Engineer: The target is nuclear receptor 2C2-associated protein from Collembola, possibly a single domain of it: MSKSIVKEIQDCRVSSVLNNDRKQYGKKYLFDGKDETCWNSDGGSPQWIEFSFPEPKSVEQLLIQFQGGFAAKSCVLQTISDSKEQTTSFQFFPKDSNTSQTFAVSNLLPCNKFKLTFESSFDFYGRIIIYNVDIIGS

The starting design is a 91-residue minibinder: LNMDELLTELMRAISLLEKEGKSDIEEIRKATIDFFKEQGKDVTAEIEGNSIIFTVDNKVFKLTLALAGKINGREIYIFARLRLIKVLENQ

Structure prediction before any mutation:
């Protein structure tokens, strides 16, 4: 039975934070279920979010609300493994919009650690701004 | 254009000011007003600290900016976030 699993996230890291101001733009705003706070990356591509769970999860959907003008053009969600097993990945291409967008994940094996990479941005300077991420899985 | 599309286009207009080194807070305020006026909308915009509070279509938005540097003594800002803070009701 699939449900939101963001409350089960054990650890989270991001590639950068605008002006290194974690209080205003830090990673804590990614999974808090609020659309009035945000993670703002610094400039440059790529940007990324790494997140982990205490036990393996199957990720079935991502729901992402960007700031229009600063959405990612090309994204890859991939598993991160400590073993010699192959990583699996899922590529998707958001629209440049303020609305929450849903991406049905396929071809991704269960794992306890994932990396979501924003390969490019609609912003000229490569910035990514995200108000909220939800993850549906089991 | 619906409001989502308008706000996205506004961000592109502000980003152009940033790219040109012209994004001081008064220029961003004026650009916000000019943008919505070109869309045929009544708009007001007021500076509050490092933010611009603007009202359009009975909605009040807070456009928060981050200081990015100075050019010729002028403080230059970049976009940080945009939030709907209030929906006005007909009285």
């Amino acid at each position: 039975m699939s449900k939101s699993i963001v409350k089960e996230i054990q650890d989270c890291r991001v590639s950068s934070v605008l002006n290194n101001d974690r209080k205003q733009y830090g990673k804590k705003y990614l999974f808090d279920g609020k659309d009035e706070t945000c993670w703002n990356s610094d400039g440059g591509s790529p940007q990324w979010i790494e997140f982990s769970f205490p036990e393996p999860k199957s990720v079935e959907q991502l729901l992402i609300q960007f700031q229009g003008g600063f959405a990612a053009k090309s994204c890859v969600l991939q598993t991160i493994s400590d073993s010699k097993e192959q990583t699996t990945s899922f590529q998707f291409f958001p629209k440049d919009s303020n609305t929450s967008q849903t991406f049905a994940v396929s071809n991704l094996l269960p794992c306890n650690k994932f990396k979501l990479t924003f390969e490019s941005s609609f912003d000229f300077y490569g910035r990514i701004i995200i108000y909220n991420v939800d993850i549906i899985g089991s | 254009l619906n409001m989502d599309e308008l706000l996205t286009e506004l961000m592109r207009a502000i980003s152009l000011l940033e790219k040109e080194g012209k994004s001081d807070i008064e220029e961003i305020r004026k650009a916000t007003i000019d943008f919505f006026k070109e869309q045929g909308k009544d708009v007001t915009a007021e500076i509050e600290g490092n933010s611009i509070i603007f009202t359009v279509d009975n909605k009040v938005f807070k456009l928060t900016l981050a200081l990015a540097g100075k050019i010729n003594g002028r403080e230059i800002y970049i976009f940080a976030r945009l939030r709907l803070i209030k929906v006005l009701e007909n009285q």

How does it sit?

Analyst: The binder's first helix runs along target loops bearing Asn98, Phe70 and Phe124. Its fourth strand makes backbone hydrogen bonds to target Asn40 and Tyr131. All structures and binding changes here come from computational modelling, not measurement.

Engineer: What does the binder change R81H do?

Analyst: Arg81, on the fourth strand, hydrogen-bonds to target Gln24 and rests against Cys38 and Tyr131. The variant is predicted to bind far worse. Histidine keeps the latter contacts but loses Gln24, probably lacking arginine's reach.

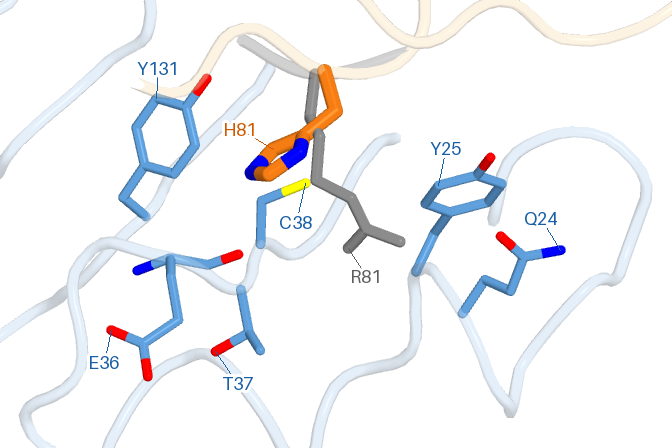
R81H beside target Gln24, Cys38 and Tyr131, with the old side chain gray, the new one orange and target residues blue. These views use one predicted model apiece and draw its polar contacts as dashes; the text counts only contacts that most of the models share.

Engineer: And D4I+M11A+A66I+L82M?

Analyst: On the helix, Asp4 hydrogen-bonds to target Ser97 and Asn98, and Met11 meets Phe70. Third-strand Ala66 grazes target Leu18, Asn19 and Tyr25, while Leu82's backbone bonds to Tyr131. The set ranks far lower. Ile66 gains contact and Met82 keeps its bond, but Ile4 loses the hydrogen bonds and Ala11 hardly reaches Phe70. Either loss could contribute.

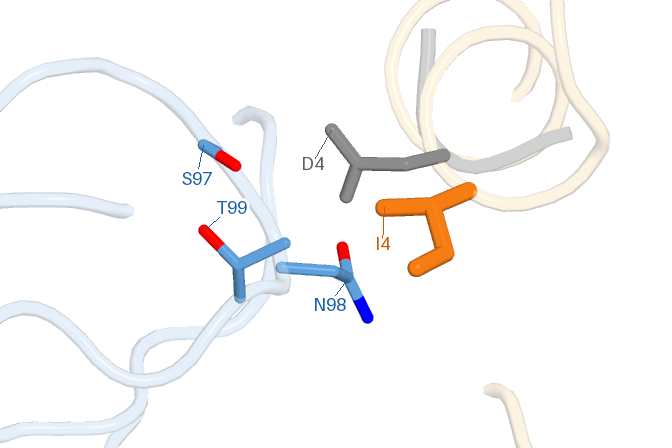
D4I with target Ser97, Asn98 and Thr99.

Engineer: What about R12L?

Analyst: Arg12, on the helix, forms a salt bridge with target Asp96. The change is predicted to be neutral. Leucine makes no lasting contact, so the bridge seems dispensable, and the parent sequence stays.

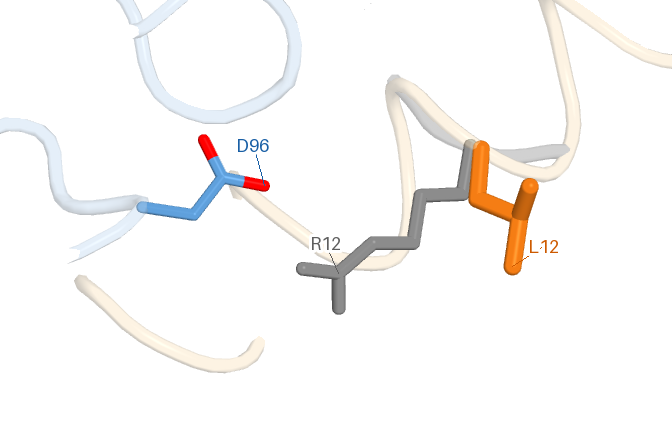
R12L with target Asp96.

Engineer: How does L7D+E18I+I78L+F79W fare?

Analyst: Leu7 brushes target Asn98 and Glu18 pairs with target Arg127. On the fourth strand, Ile78 touches target Leu18, and Phe79 lies against Gln67, Phe70 and Ile129. This trial underperforms badly in silico. No reliable complex emerges, so the cause is unresolved.

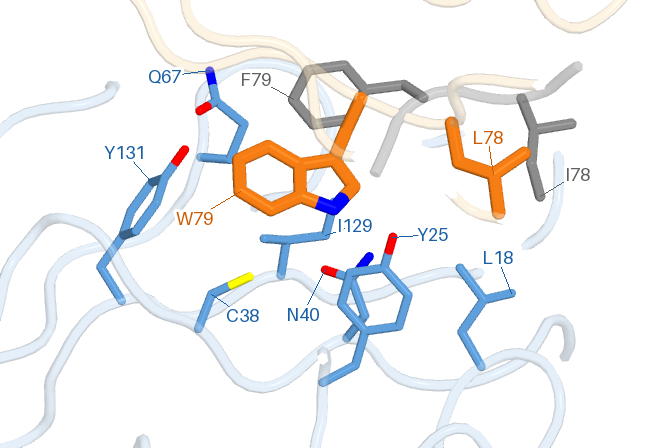
F79W and I78L with target Leu18, Gln67 and Ile129.

Engineer: And R12Y+L67N+A80T+L82Q?

Analyst: Arg12 pairs with target Asp96, and binder Leu67 skims Asn19. Ala80 sits against target Tyr25, its backbone bonded to Asn40, and Leu82 bonds to Tyr131. Predicted binding is far worse. The placement is too uncertain to blame any one change.

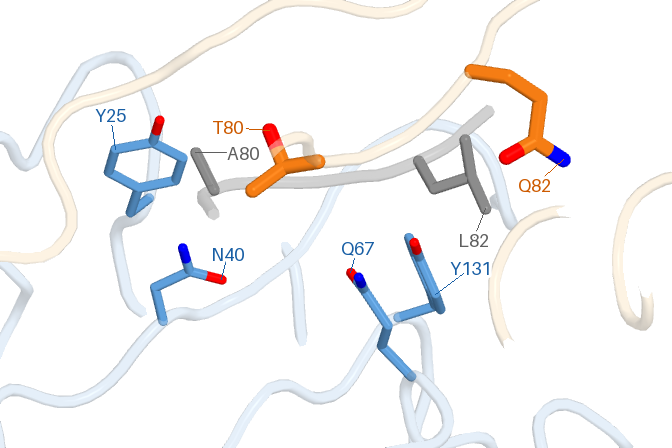
A80T and L82Q with target Tyr25, Asn40 and Tyr131.

Engineer: What happens with A66F?

Analyst: Ala66 lies just within reach of target Leu18, Asn19 and Tyr25. The variant ranks lower. Phenylalanine contacts Asn19, but a large ring may suit that polar loop residue poorly.

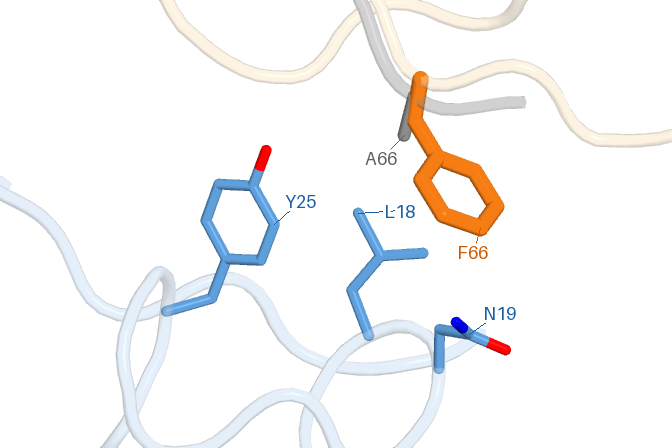
A66F with target Leu18, Asn19 and Tyr25.

Engineer: And A80K?

Analyst: Ala80 nestles against target Tyr25 and bonds through its backbone to Asn40. The change is predicted to be strongly deleterious. Lysine loses both, and binder Met11 and Arg81 lose touch with target Phe70 and Cys38, respectively. The long side chain probably displaces the strand.

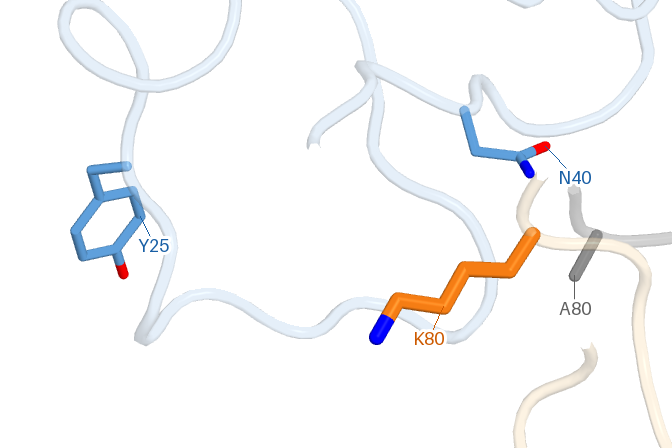
A80K with target Tyr25 and Asn40.

Engineer: What does M11Y do?

Analyst: Met11 meets the ring of target Phe70. The replacement ranks far lower, even though tyrosine keeps that contact and hydrogen-bonds to target Asp123 and the Gly69 backbone. The contacts don't explain it, though the ring's bulk may matter.

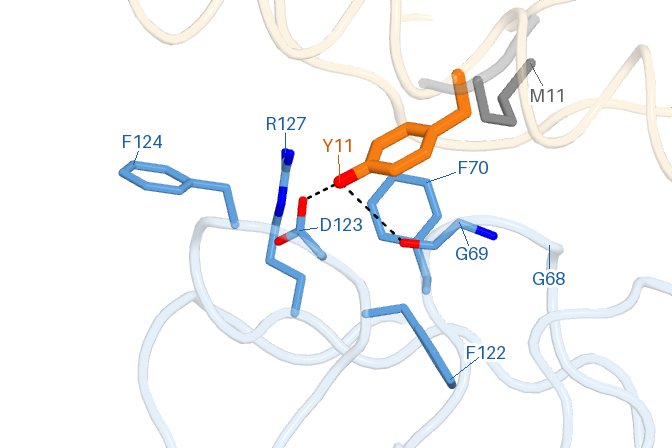
M11Y with target Gly69, Phe70 and Asp123.

Engineer: How about T8N+F79L+A80Y+R81I?

Analyst: Helical Thr8 touches target Gly68 and hydrogen-bonds to Asn98. Phe79, Ala80 and Arg81 contact target Phe70, Tyr25 and Gln24, respectively, among others. The combination is predicted to bind far worse, with no dependable arrangement. Tyr80 may crowd the strand, but nothing isolates it.

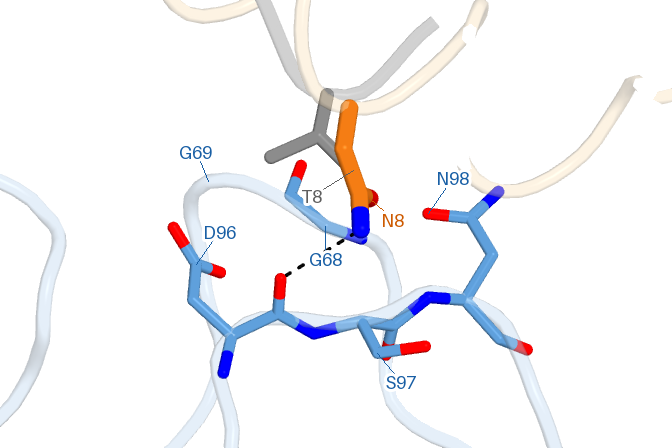
T8N with target Gly68 and Asn98.

Engineer: And R81D?

Analyst: Arg81 spans target Gln24, Cys38 and Tyr131. The variant underperforms by a wide margin in silico. Aspartate hydrogen-bonds to Tyr131 but loses the other partners, and the helix's bonds to target Asn98 thin out. A short acid likely fits poorly near target Glu36.

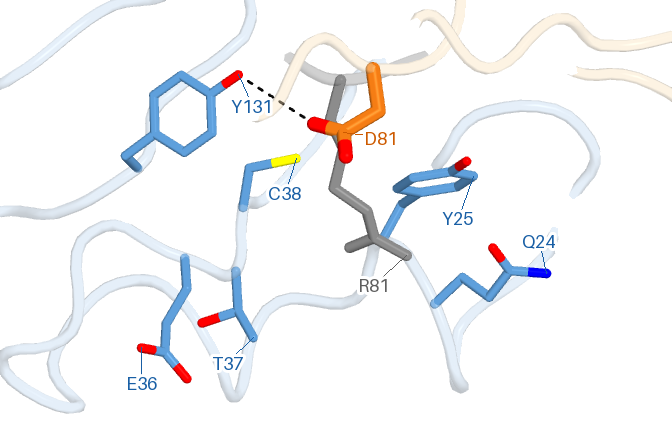
R81D with target Gln24, Glu36, Cys38 and Tyr131.

Engineer: What of D4N+T8Q+L65F+R81L?

Analyst: Asp4 and Thr8 both bond to target Asn98, third-strand Leu65 has no regular partner, and Arg81 reaches Gln24. Together the changes rank far lower. No trustworthy complex appears, possibly because the helix and strand anchors are both disturbed.

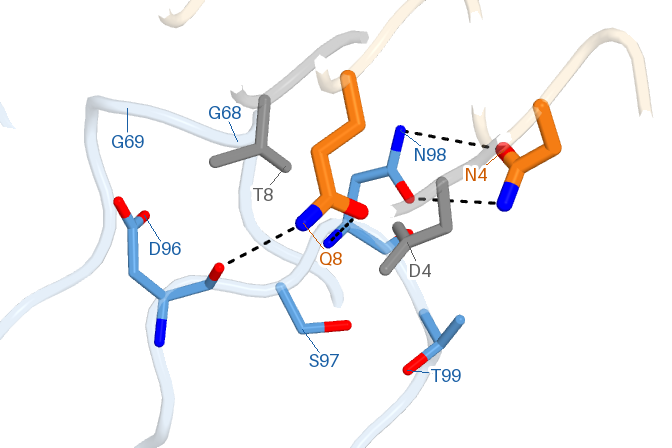
T8Q and D4N with target Gly68, Ser97 and Asn98.

Engineer: What does I78T do?

Analyst: Ile78 leans on target Leu18. The change is predicted to be beneficial. Threonine keeps that contact and adds a hydrogen bond to target Arg127, so a branched side chain with a hydroxyl seems to suit this partly greasy, partly charged spot. This becomes the parent sequence.

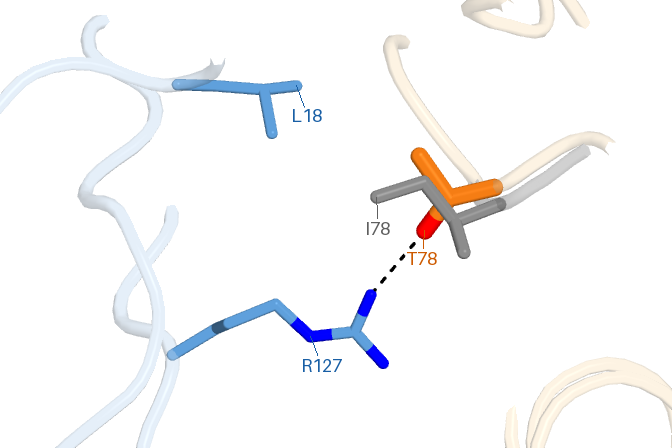
I78T with target Leu18 and Arg127.

Engineer: On that parent sequence, what about M11F+E18W+T78E+R81T?

Analyst: Met11 contacts target Gly68 and Phe70, Glu18 and Thr78 both engage Arg127, and Arg81 rests against Cys38 and Tyr131. Predicted binding is far worse. The binder finds no convincing position; the ring at 11 and the loss of Arg81 are suspects, given the earlier single changes.

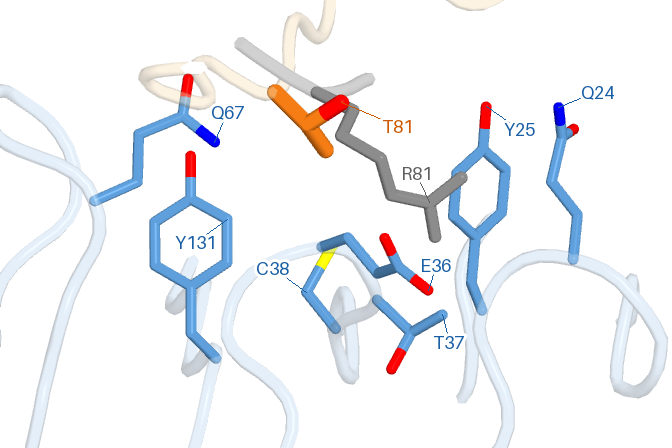
R81T with target Cys38 and Tyr131.

Engineer: And D4K+M11Y+S15Q+R81W?

Analyst: Asp4 bonds to target Ser97 and Asn98, Met11 meets Phe70, and helical Ser15 grazes Phe70, Asp123 and Arg127. Arg81 lies against target Cys38 and Tyr131. This trial ranks far lower, without a credible docked structure. M11Y, already unfavorable alone, may contribute.

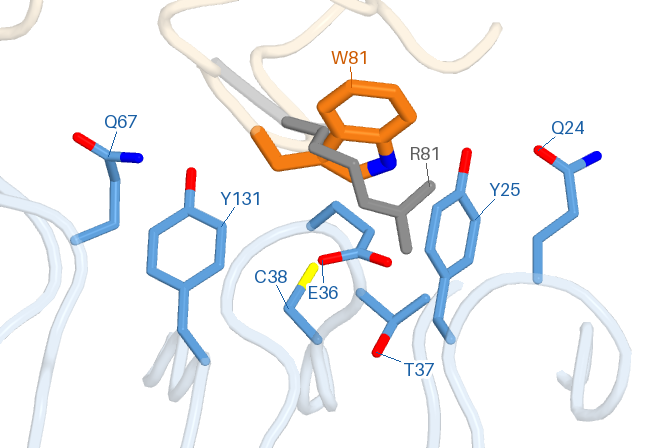
R81W with target Cys38 and Tyr131.

Engineer: How does K19R fare?

Analyst: Helical Lys19 only brushes target Tyr125 in this parent sequence. The variant ranks about level. Arginine contacts target Phe124, but either long, positive side chain apparently serves, and lysine stays.

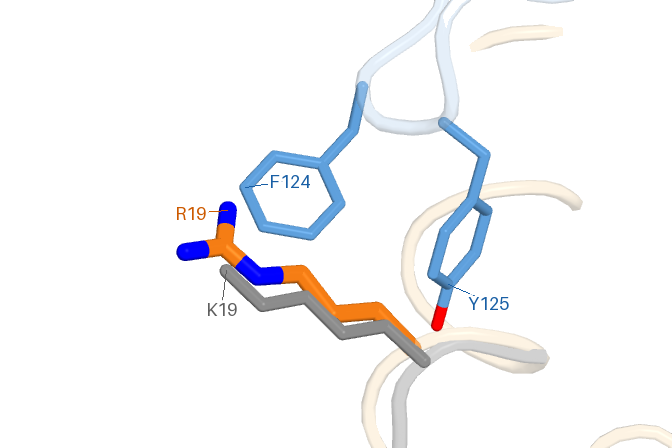
K19R with target Phe124 and Tyr125.

Engineer: And R81N?

Analyst: Arg81 here touches target Cys38 and Tyr131. The variant is predicted to bind worse. Asparagine keeps both contacts, and binder Arg83 gains a salt bridge to target Glu36, so contacts alone give no explanation. Arginine's length or charge may be what counts.

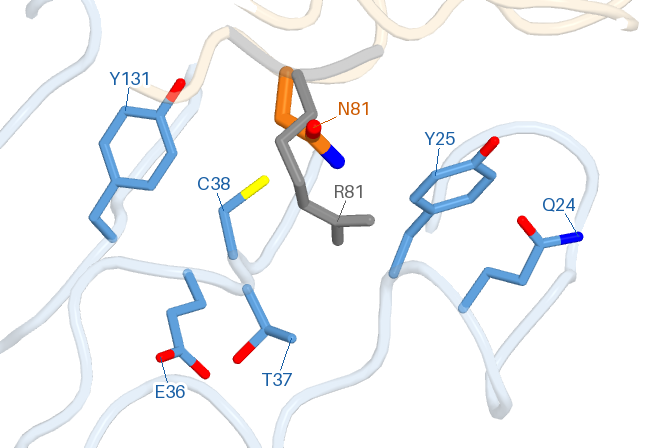
R81N with target Glu36, Cys38 and Tyr131.

Engineer: What about M11V+S15N+T64K+F79V?

Analyst: Met11 contacts target Gly68 and Phe70, Ser15 skims Phe70, Asp123 and Arg127, and third-strand Thr64 has no stable partner. Phe79 lies against target Gln67, Phe70 and Ile129. The set outperforms the parent sequence in silico and replaces it.

Both valines touch target Phe70. Asn15 hydrogen-bonds to the target's Gly69 backbone and contacts Phe70 and Phe124, while Lys64 bonds to Gln24. Leu82 gains a backbone bond to target Gln67, though Asp4's backbone loses its bond to Asn98. Smaller side chains may let the binder settle closer, but no single change can take the credit.

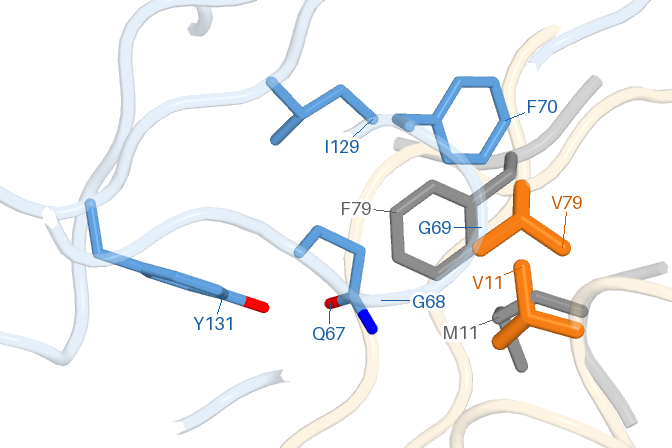
M11V and F79V with target Gln67, Gly68, Phe70 and Ile129.

Engineer: And K19R+V79T+L82P+R83E?

Analyst: Lys19 now touches target Phe124, Val79 meets Phe70, and Leu82's backbone bonds to Gln67 and Tyr131. Fourth-strand Arg83 forms a salt bridge with target Asp35 and contacts Glu36 and Tyr131. The combination is predicted to be strongly deleterious, and its placement is unreliable. Proline cannot donate a backbone hydrogen bond and glutamate would face acidic residues, so both are plausible causes.

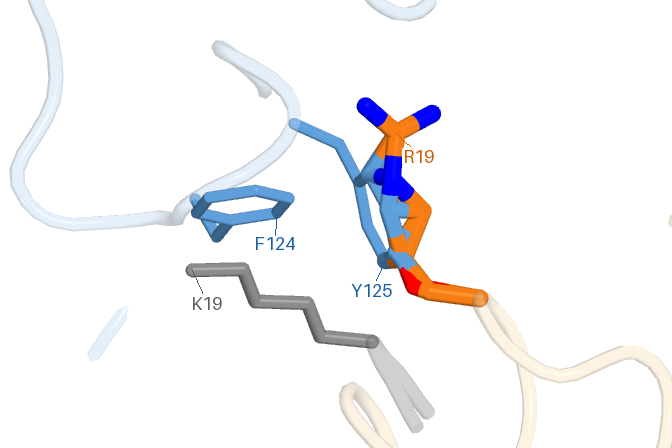
K19R with target Phe124 and Tyr125.

Engineer: Which design is best overall?

Analyst: The one carrying I78T and M11V+S15N+T64K+F79V. It is predicted to bind far better than the start, with a confidently modelled interface: LNMDELLTELVRAINLLEKEGKSDIEEIRKATIDFFKEQGKDVTAEIEGNSIIFTVDNKVFKLKLALAGKINGREIYTVARLRLIKVLENQ

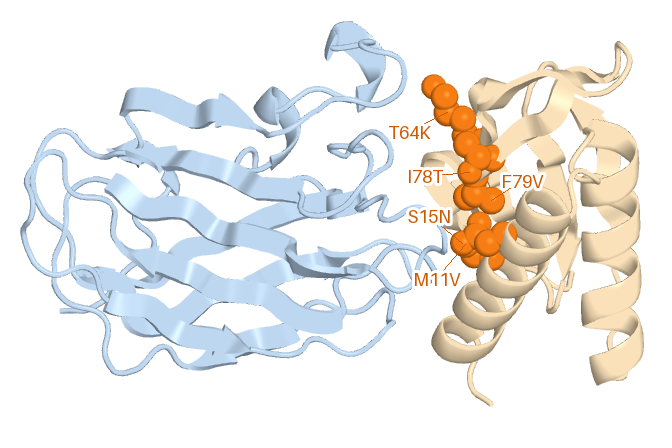
The final complex, with the target pale blue, the binder pale orange and side chains that differ from the start as orange spheres.

Engineer: So what does this target want from a binder?

Analyst: The predictions favor a fourth strand held by backbone hydrogen bonds to target Asn40, Gln67 and Tyr131. Along it they prefer threonine at 78 beside target Arg127, a small alanine at 80 against Tyr25, and arginine at 81 across Cys38 and Tyr131. Arg83 complements the acidic target Asp35 and Glu36, though it is never tested alone.

On the helix, the best design keeps polar Asp4 and Thr8 at target Asn98, and Glu18 at Arg127. Compact valines at 11 and 79 against target Phe70, Asn15 at the Gly69 backbone and Lys64 at Gln24 are favored as a group. Binder positions 12 and 19 tolerate the single changes tried.

The predictions argue against aromatic rings at binder positions 11 and 66, a long side chain at 80, and shorter or acidic replacements for Arg81. Proline at 82 and an acid at 83 also look risky, although they appear only in combination.